User: The target is the bacterial addiction module toxin RelE.

Target sequence: MLTIAEVPEYIRRAEKLLTEAERREILDYLAANPKAGDIMEGTGGVRKLRWGRQSRGKSGGVRIIYYFHSDLMPLYLLTMFAKNERANLSRAERNELAGLVDMLVAAWLDR

Starting nanobody binder, numbered sequentially: EVQLVESGGGLVQAGGSLRLSCVASGITISNRITAWYRQPPGNERDWVATIYRDKKRYADSVKGRFTVSRDNAKNTLYLQMNSLEPEDTATYYCWDFQDSIWGQGTLVTVSS

All structures and effects here come from computation, not experiment.

Binder Arg53, in CDR2, forms a salt bridge with target Asp110. Is the Arg53Asn mutant predicted to hold on more tightly?

Advisor: Seemingly not; its grip loosens greatly, and no reliable pose emerges. Asn cannot form that salt bridge, though this alone may not explain so large a drop. The starting design remains the incumbent.

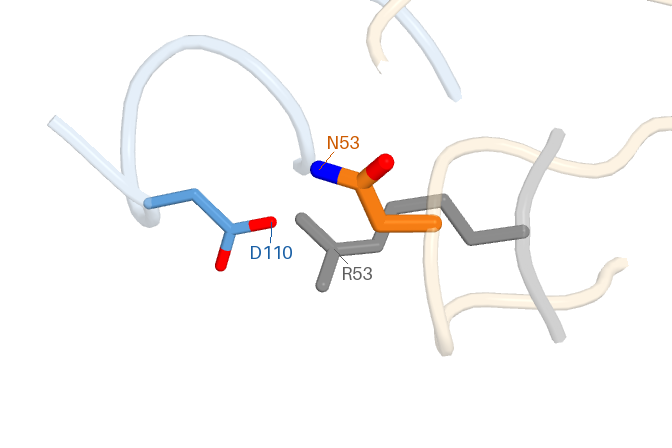
Arg53Asn beside target Asp110, with the old side chain gray, the new one orange and target residues blue. Dashes in these pictures mark polar contacts in a single prediction; only those that persist from model to model count as bonds in the text.

User: How does Arg53Lys, at the same bridge to Asp110, affect the predicted favourability of binding?

Advisor: It goes up, making this mutant the incumbent. Lys keeps the positive charge and the salt bridge; the contacts don't reveal why it beats Arg.

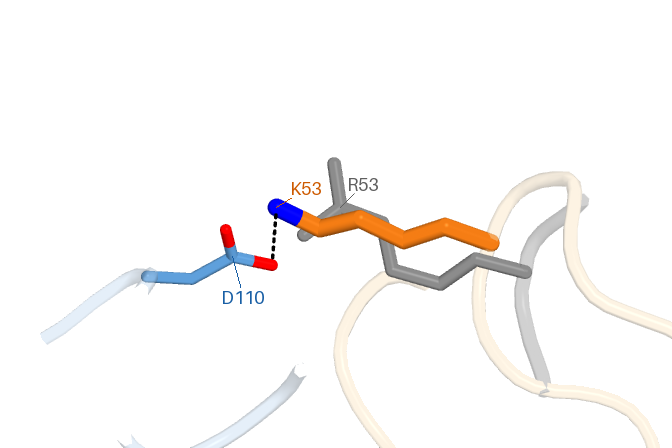
Arg53Lys beside target Asp110.

User: Binder Ser100, in CDR3, rests against target Pro8. Is Ser100Val predicted to be enhancing, neutral or detrimental?

Advisor: Strongly detrimental, so it is dropped. The model finds no convincing pose. Branched Val may fit poorly this close to the proline ring.

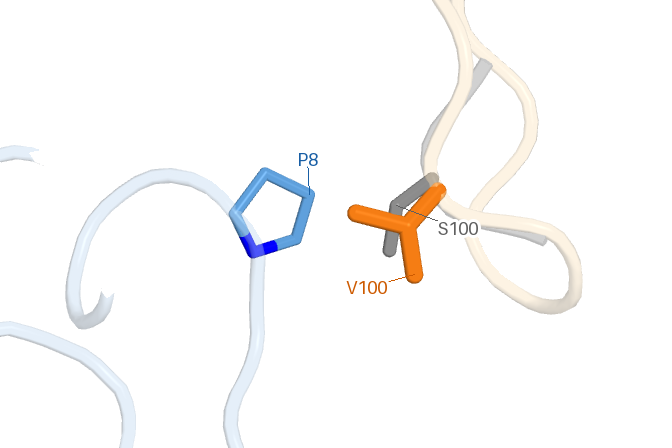
Ser100Val overlaid on the earlier pose, near target Pro8.

User: Binder Thr50 touches target Met103, and Tyr52 lies against Met103, Ala106 and Ala107 while hydrogen bonding to Asp110. Lys53 bridges to Asp110, and Ser100 meets Pro8. Tighter or looser predicted binding after Thr50Val+Tyr52Met+Lys53Phe+Ser100Phe?

Advisor: Far looser, with no dependable pose, so the incumbent stays. Both polar links to Asp110 become impossible, which could matter, but no single change can be blamed.

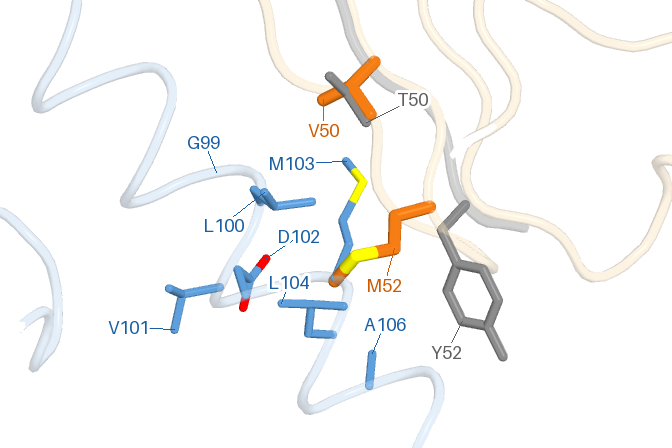
Tyr52Met and Thr50Val overlaid on the earlier pose, with target residues including Leu100, Met103 and Ala106.

User: Tell me whether Thr50Phe alone affects predicted binding. This CDR2 threonine touches only target Met103.

Advisor: It seems to: binding improves, and this becomes the incumbent. Phe50 spreads across target Glu96, Gly99, Leu100 and Met103, and binder Lys55 now leans on target Asp102. Glycine leaves an opening on the helix surface, which the ring probably fills while covering the hydrophobic Leu and Met.

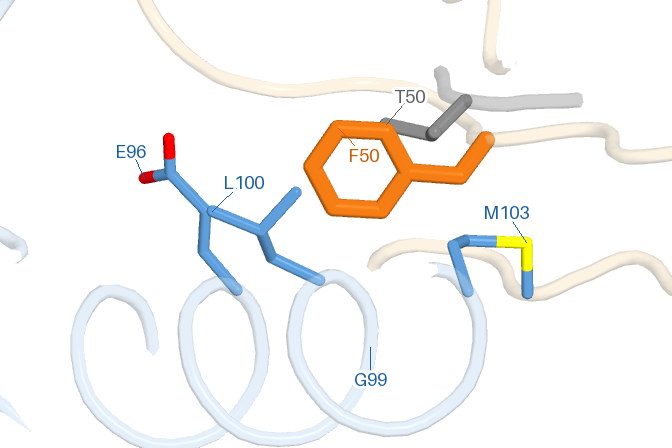
Thr50Phe with target Glu96, Gly99, Leu100 and Met103.

User: Binder Tyr52 covers target Met103, Ala106, Ala107 and Asp110, hydrogen bonding to the last. What's the predicted effect of Tyr52Asp?

Advisor: Negative, and heavily so; it is discarded. No pose can be trusted, but Asp presumably gives up the ring's hydrophobic packing and brings a negative charge near the acidic Asp110.

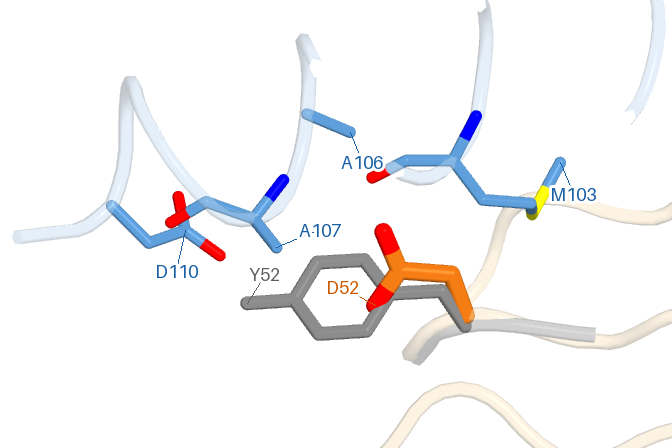
Tyr52Asp overlaid on the earlier pose, with target Met103, Ala106, Ala107 and Asp110.

User: In CDR2, Lys55 lies against target Asp102, Met103 and Ala106, and Lys56 grazes Met103. In CDR3, Asp99 has no lasting contact and Ser100 meets target Pro8. Is Lys55Arg+Lys56Thr+Asp99Thr+Ser100Gly expected to hold on more tightly?

Advisor: Seemingly yes, and all four changes enter the incumbent. Arg55 forms a salt bridge with Asp102 while still covering Met103 and Ala106. Binder Thr56 only brushes Met103, as Thr99 and Gly100 do Pro8. The bridge is the most visible difference, but the gain belongs to the set.

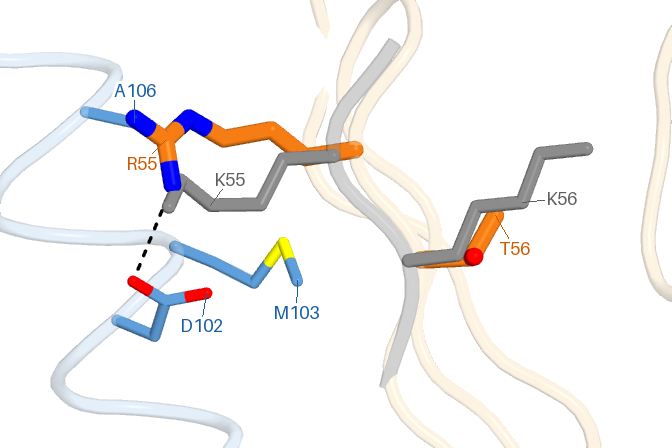
Lys55Arg and Lys56Thr with target Asp102, Met103 and Ala106.

User: Binder Gln98, in CDR3, just skims target Pro8. How does Gln98Leu affect the computed favourability of binding?

Advisor: It is essentially unaffected, so Gln stays. Leu hardly reaches Pro8 either, and probably finds little hydrophobic surface to bury.

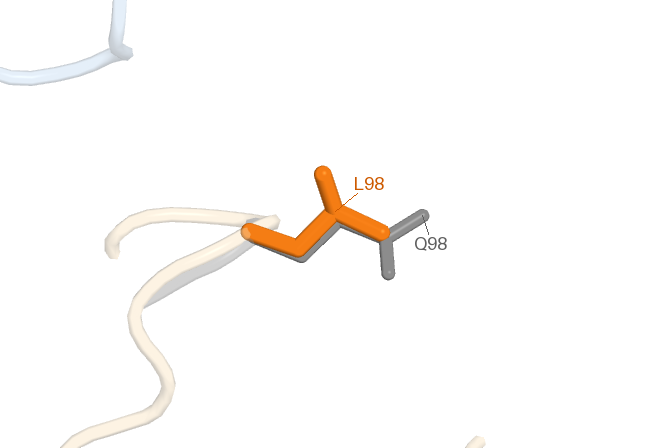
Gln98Leu, with no target residue near enough to draw.

User: Binder Tyr58, in CDR2, now has only a faint contact with target Asn95. Is Tyr58Phe computed to be enhancing, neutral or detrimental?

Advisor: Neutral, and Tyr is retained. Phe makes no lasting target contact, suggesting the hydroxyl contributes little.

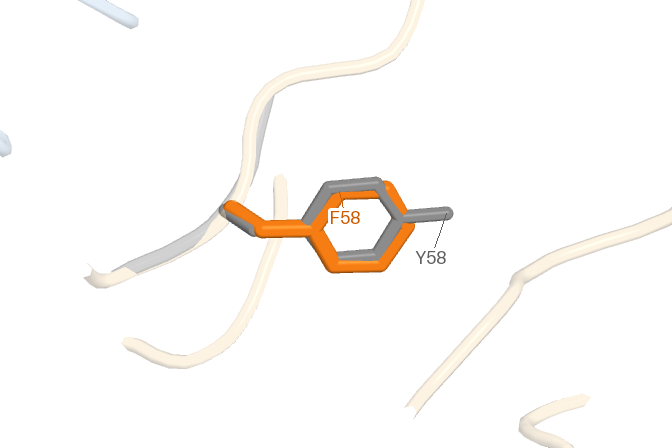
Tyr58Phe, with no target residue within drawing range.

User: Binder Arg55 bridges to target Asp102 and lies over Met103 and Ala106. Tighter or looser predicted binding after Arg55Phe?

Advisor: Neither, really, so Arg stays. Phe loses the bridge but still covers Met103 and Ala106. Binder Arg57 settles against Asp102, while binder Tyr52 loses its packing with Met103. The bridge from 55 looks dispensable, perhaps because Arg57 also pairs with Asp102.

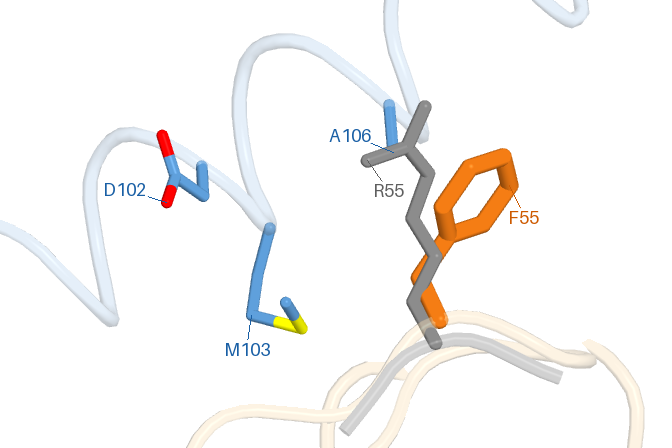
Arg55Phe with target Asp102, Met103 and Ala106.

User: Binder Thr99 brushes target Pro8. Tell me whether Thr99Ser affects modelled binding.

Advisor: It doesn't appear to, and the incumbent stands. Ser makes the same marginal contact, so the missing methyl group probably does little at the interface.

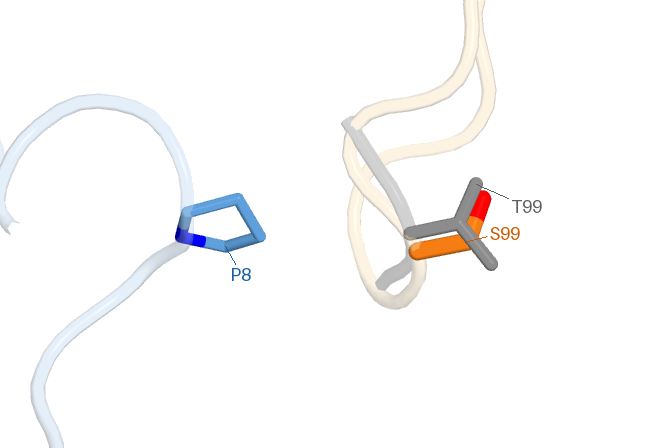
Thr99Ser near target Pro8.

User: Binder Phe50 spans target Glu96, Gly99, Leu100 and Met103. What's the predicted effect of Phe50Tyr?

Advisor: Neutral; Phe remains. Tyr covers the same residues, which suggests the ring does the work and the hydroxyl is merely tolerated.

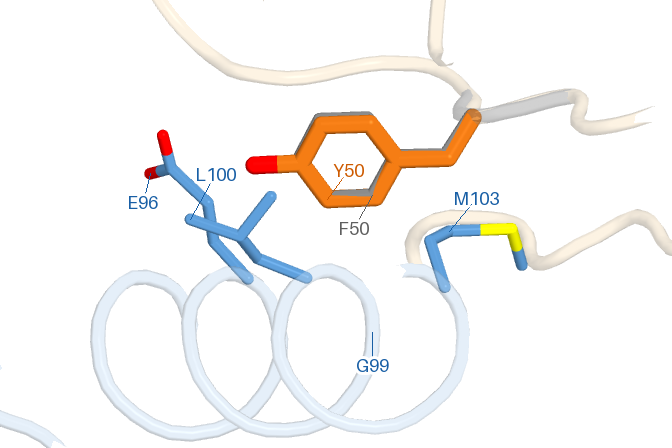
Phe50Tyr with target Glu96, Gly99, Leu100 and Met103.

User: Binder Thr56 grazes target Met103. Is Thr56Gln predicted to hold on more tightly?

Advisor: Seemingly not; its grip stays similar, and Thr is kept. The longer Gln still only grazes Met103, so this side chain probably lies outside the main contact surface.

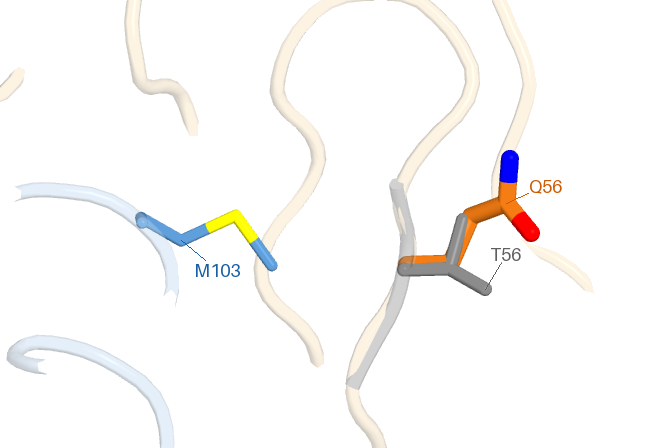
Thr56Gln near target Met103.

User: How does Phe50Arg, replacing the ring over target Glu96, Gly99, Leu100 and Met103, affect the predicted favourability of binding?

Advisor: It goes down sharply, leaving no credible pose, and Phe stays. Although Glu96 offers an opposite charge, Arg would probably have to bury its charged end in a largely nonpolar patch that suits a ring.

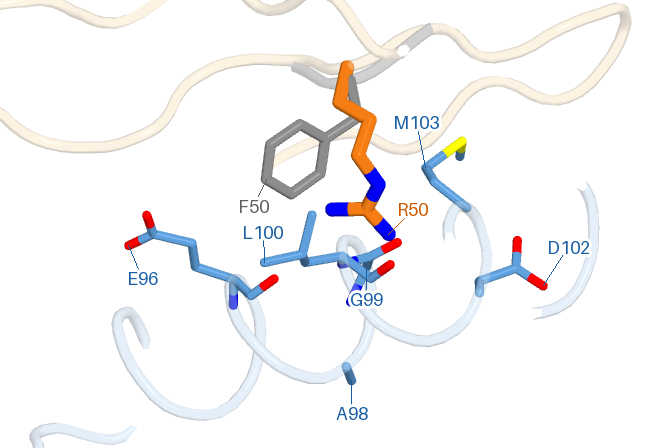
Phe50Arg overlaid on the earlier pose, with target residues including Glu96, Gly99, Leu100 and Met103.

User: In CDR1, Ile33 contacts target Met103 and Leu104. In CDR2, Ile51 skims Met103, Ala59 skims Asn95, and Arg57 lies over target Gly99 and Met103 while bridging to Asp102. Is Ile33Leu+Ile51Tyr+Arg57Ser+Ala59Arg predicted to be enhancing, neutral or detrimental?

Advisor: Severely detrimental, so none is kept. Leu33 and Tyr51 contact much what their predecessors did, but Ser57 retains only Gly99. Arg59 bridges to target Glu96, and the pose shifts. In the binder's framework, Tyr37 gives up its hydrogen bond and packing with Glu96 and meets Pro8, Trp47 leaves Asn95, and Glu44 pairs with target Arg12. The new salt bridges apparently cannot repay those losses, though the responsible change is unclear.

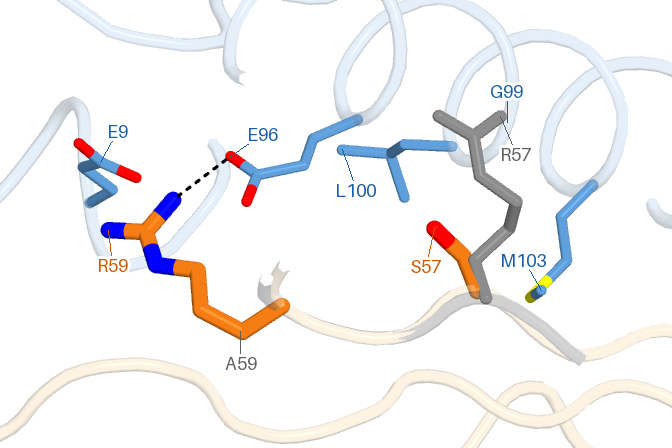
Arg57Ser and Ala59Arg, with the old binder overlaid on the new pose, near target Glu9, Glu96, Gly99, Leu100 and Met103.

User: Binder Lys53 bridges to target Asp110. Tighter or looser predicted binding after Lys53His?

Advisor: Neither, really; Lys stays. His scarcely reaches Asp110, so the bridge seems inessential in this incumbent. The contacts don't explain why His is tolerated when Asn fares so badly in the starting design.

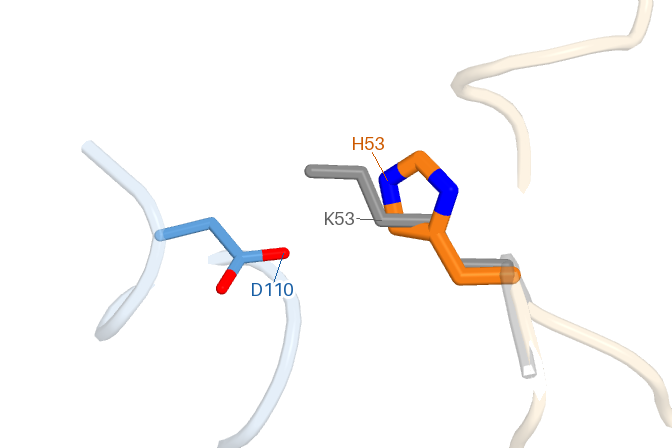
Lys53His beside target Asp110.

User: Binder Gly100 lightly touches target Pro8. Tell me whether Gly100Asp affects predicted binding.

Advisor: It doesn't appear to, so Gly remains. Asp nestles against Pro8 and forms a salt bridge with target Arg12. The cost of stripping water from those charges may cancel the gain.

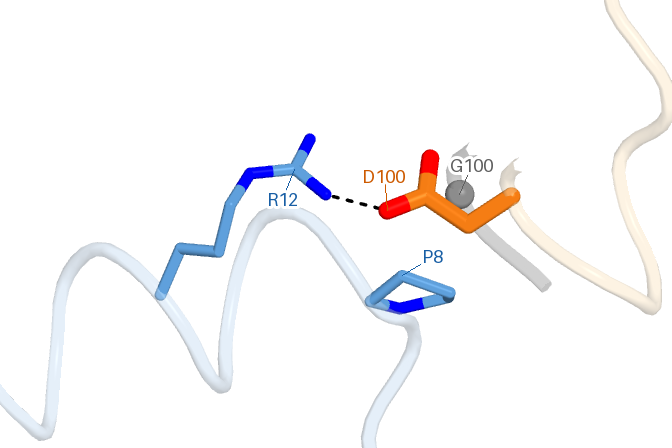
Gly100Asp with target Pro8 and Arg12.

User: What's the predicted effect of Gly100Arg, at the same light contact with target Pro8?

Advisor: Negative, and the incumbent holds. Arg also rests on Pro8, but brings bulk and positive charge near target Arg12. Repulsion would fit with Asp being tolerated here.

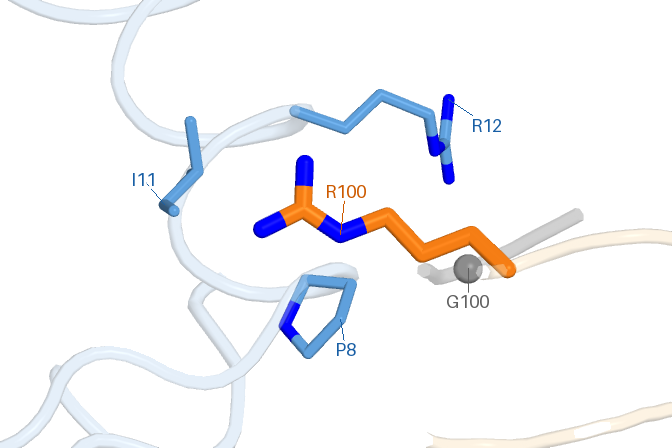
Gly100Arg with target Pro8, Ile11 and Arg12.

User: Binder Arg32, in CDR1, and Asp54, in CDR2, make no lasting contact. Phe50 spans target Glu96, Gly99, Leu100 and Met103, and Thr56 grazes Met103. Is Arg32His+Phe50Thr+Asp54Ser+Thr56Ala expected to hold on more tightly?

Advisor: Seemingly not; its grip loosens, and it is set aside. His32 and Ser54 stay clear of the target, and Ala56 still grazes Met103. Thr50 reaches only Met103, while binder Ile33 picks up target Leu100. Losing the ring is the likeliest cause, since Thr50Phe helps on its own, though the other changes may contribute.

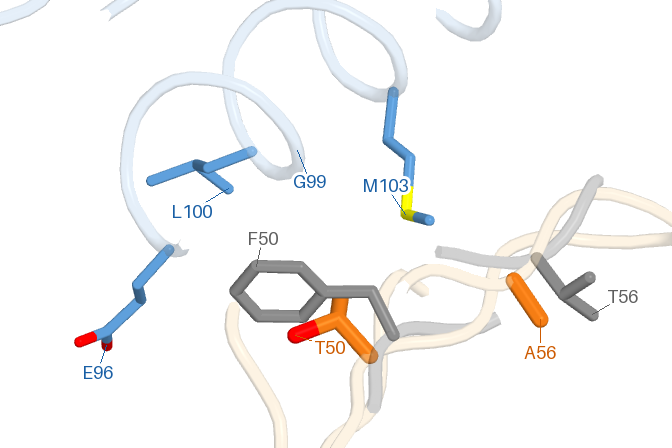
Phe50Thr and Thr56Ala with target Glu96, Gly99, Leu100 and Met103.

User: Which design comes out best overall?

Advisor: The incumbent carrying Thr50Phe+Arg53Lys+Lys55Arg+Lys56Thr+Asp99Thr+Ser100Gly. It is predicted to bind far better than the start, with a confidently modelled interface.

Final sequence: EVQLVESGGGLVQAGGSLRLSCVASGITISNRITAWYRQPPGNERDWVAFIYKDRTRYADSVKGRFTVSRDNAKNTLYLQMNSLEPEDTATYYCWDFQTGIWGQGTLVTVSS

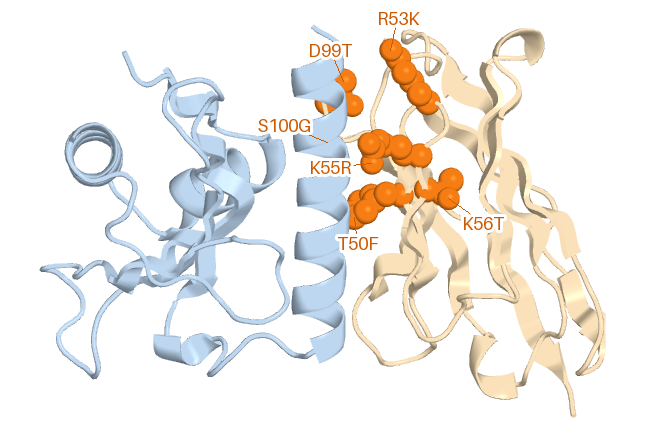
The final complex, with the target pale blue, the binder pale orange and side chains that differ from the start as orange spheres.

User: What does this target want from a binder?

Advisor: The predictions favour hydrophobic cover along the target helix around Gly99, Leu100, Met103 and Leu104, with polar partners at its edges. Binder position 50 does best with an aromatic ring, Phe or Tyr. Binder Tyr52 continues that cover to Ala106 and Ala107 and hydrogen bonds to Asp110. Binder Ile33 meets Met103 and Leu104, and Phe97 meets Val7, Leu100 and Leu104, though neither is tested alone.

Around this core, binder Lys53 pairs with target Asp110, and Arg55 and Arg57 with Asp102, although His at 53 or Phe at 55 does about as well. From the framework, Tyr37 hydrogen bonds to target Glu96, Trp47 lies against Asn95 and Glu96, and Asp60 pairs with Arg91. Binder positions 56, 58, 98 and 99 are indifferent to the single changes tried, and 100 accepts Gly, Ser or Asp.

The predictions disfavour Arg at binder position 50, Asp at 52, Asn at 53, and Val or Arg at 100. They also caution against trading established contacts for new salt bridges, which do not by themselves ensure tighter modelled binding.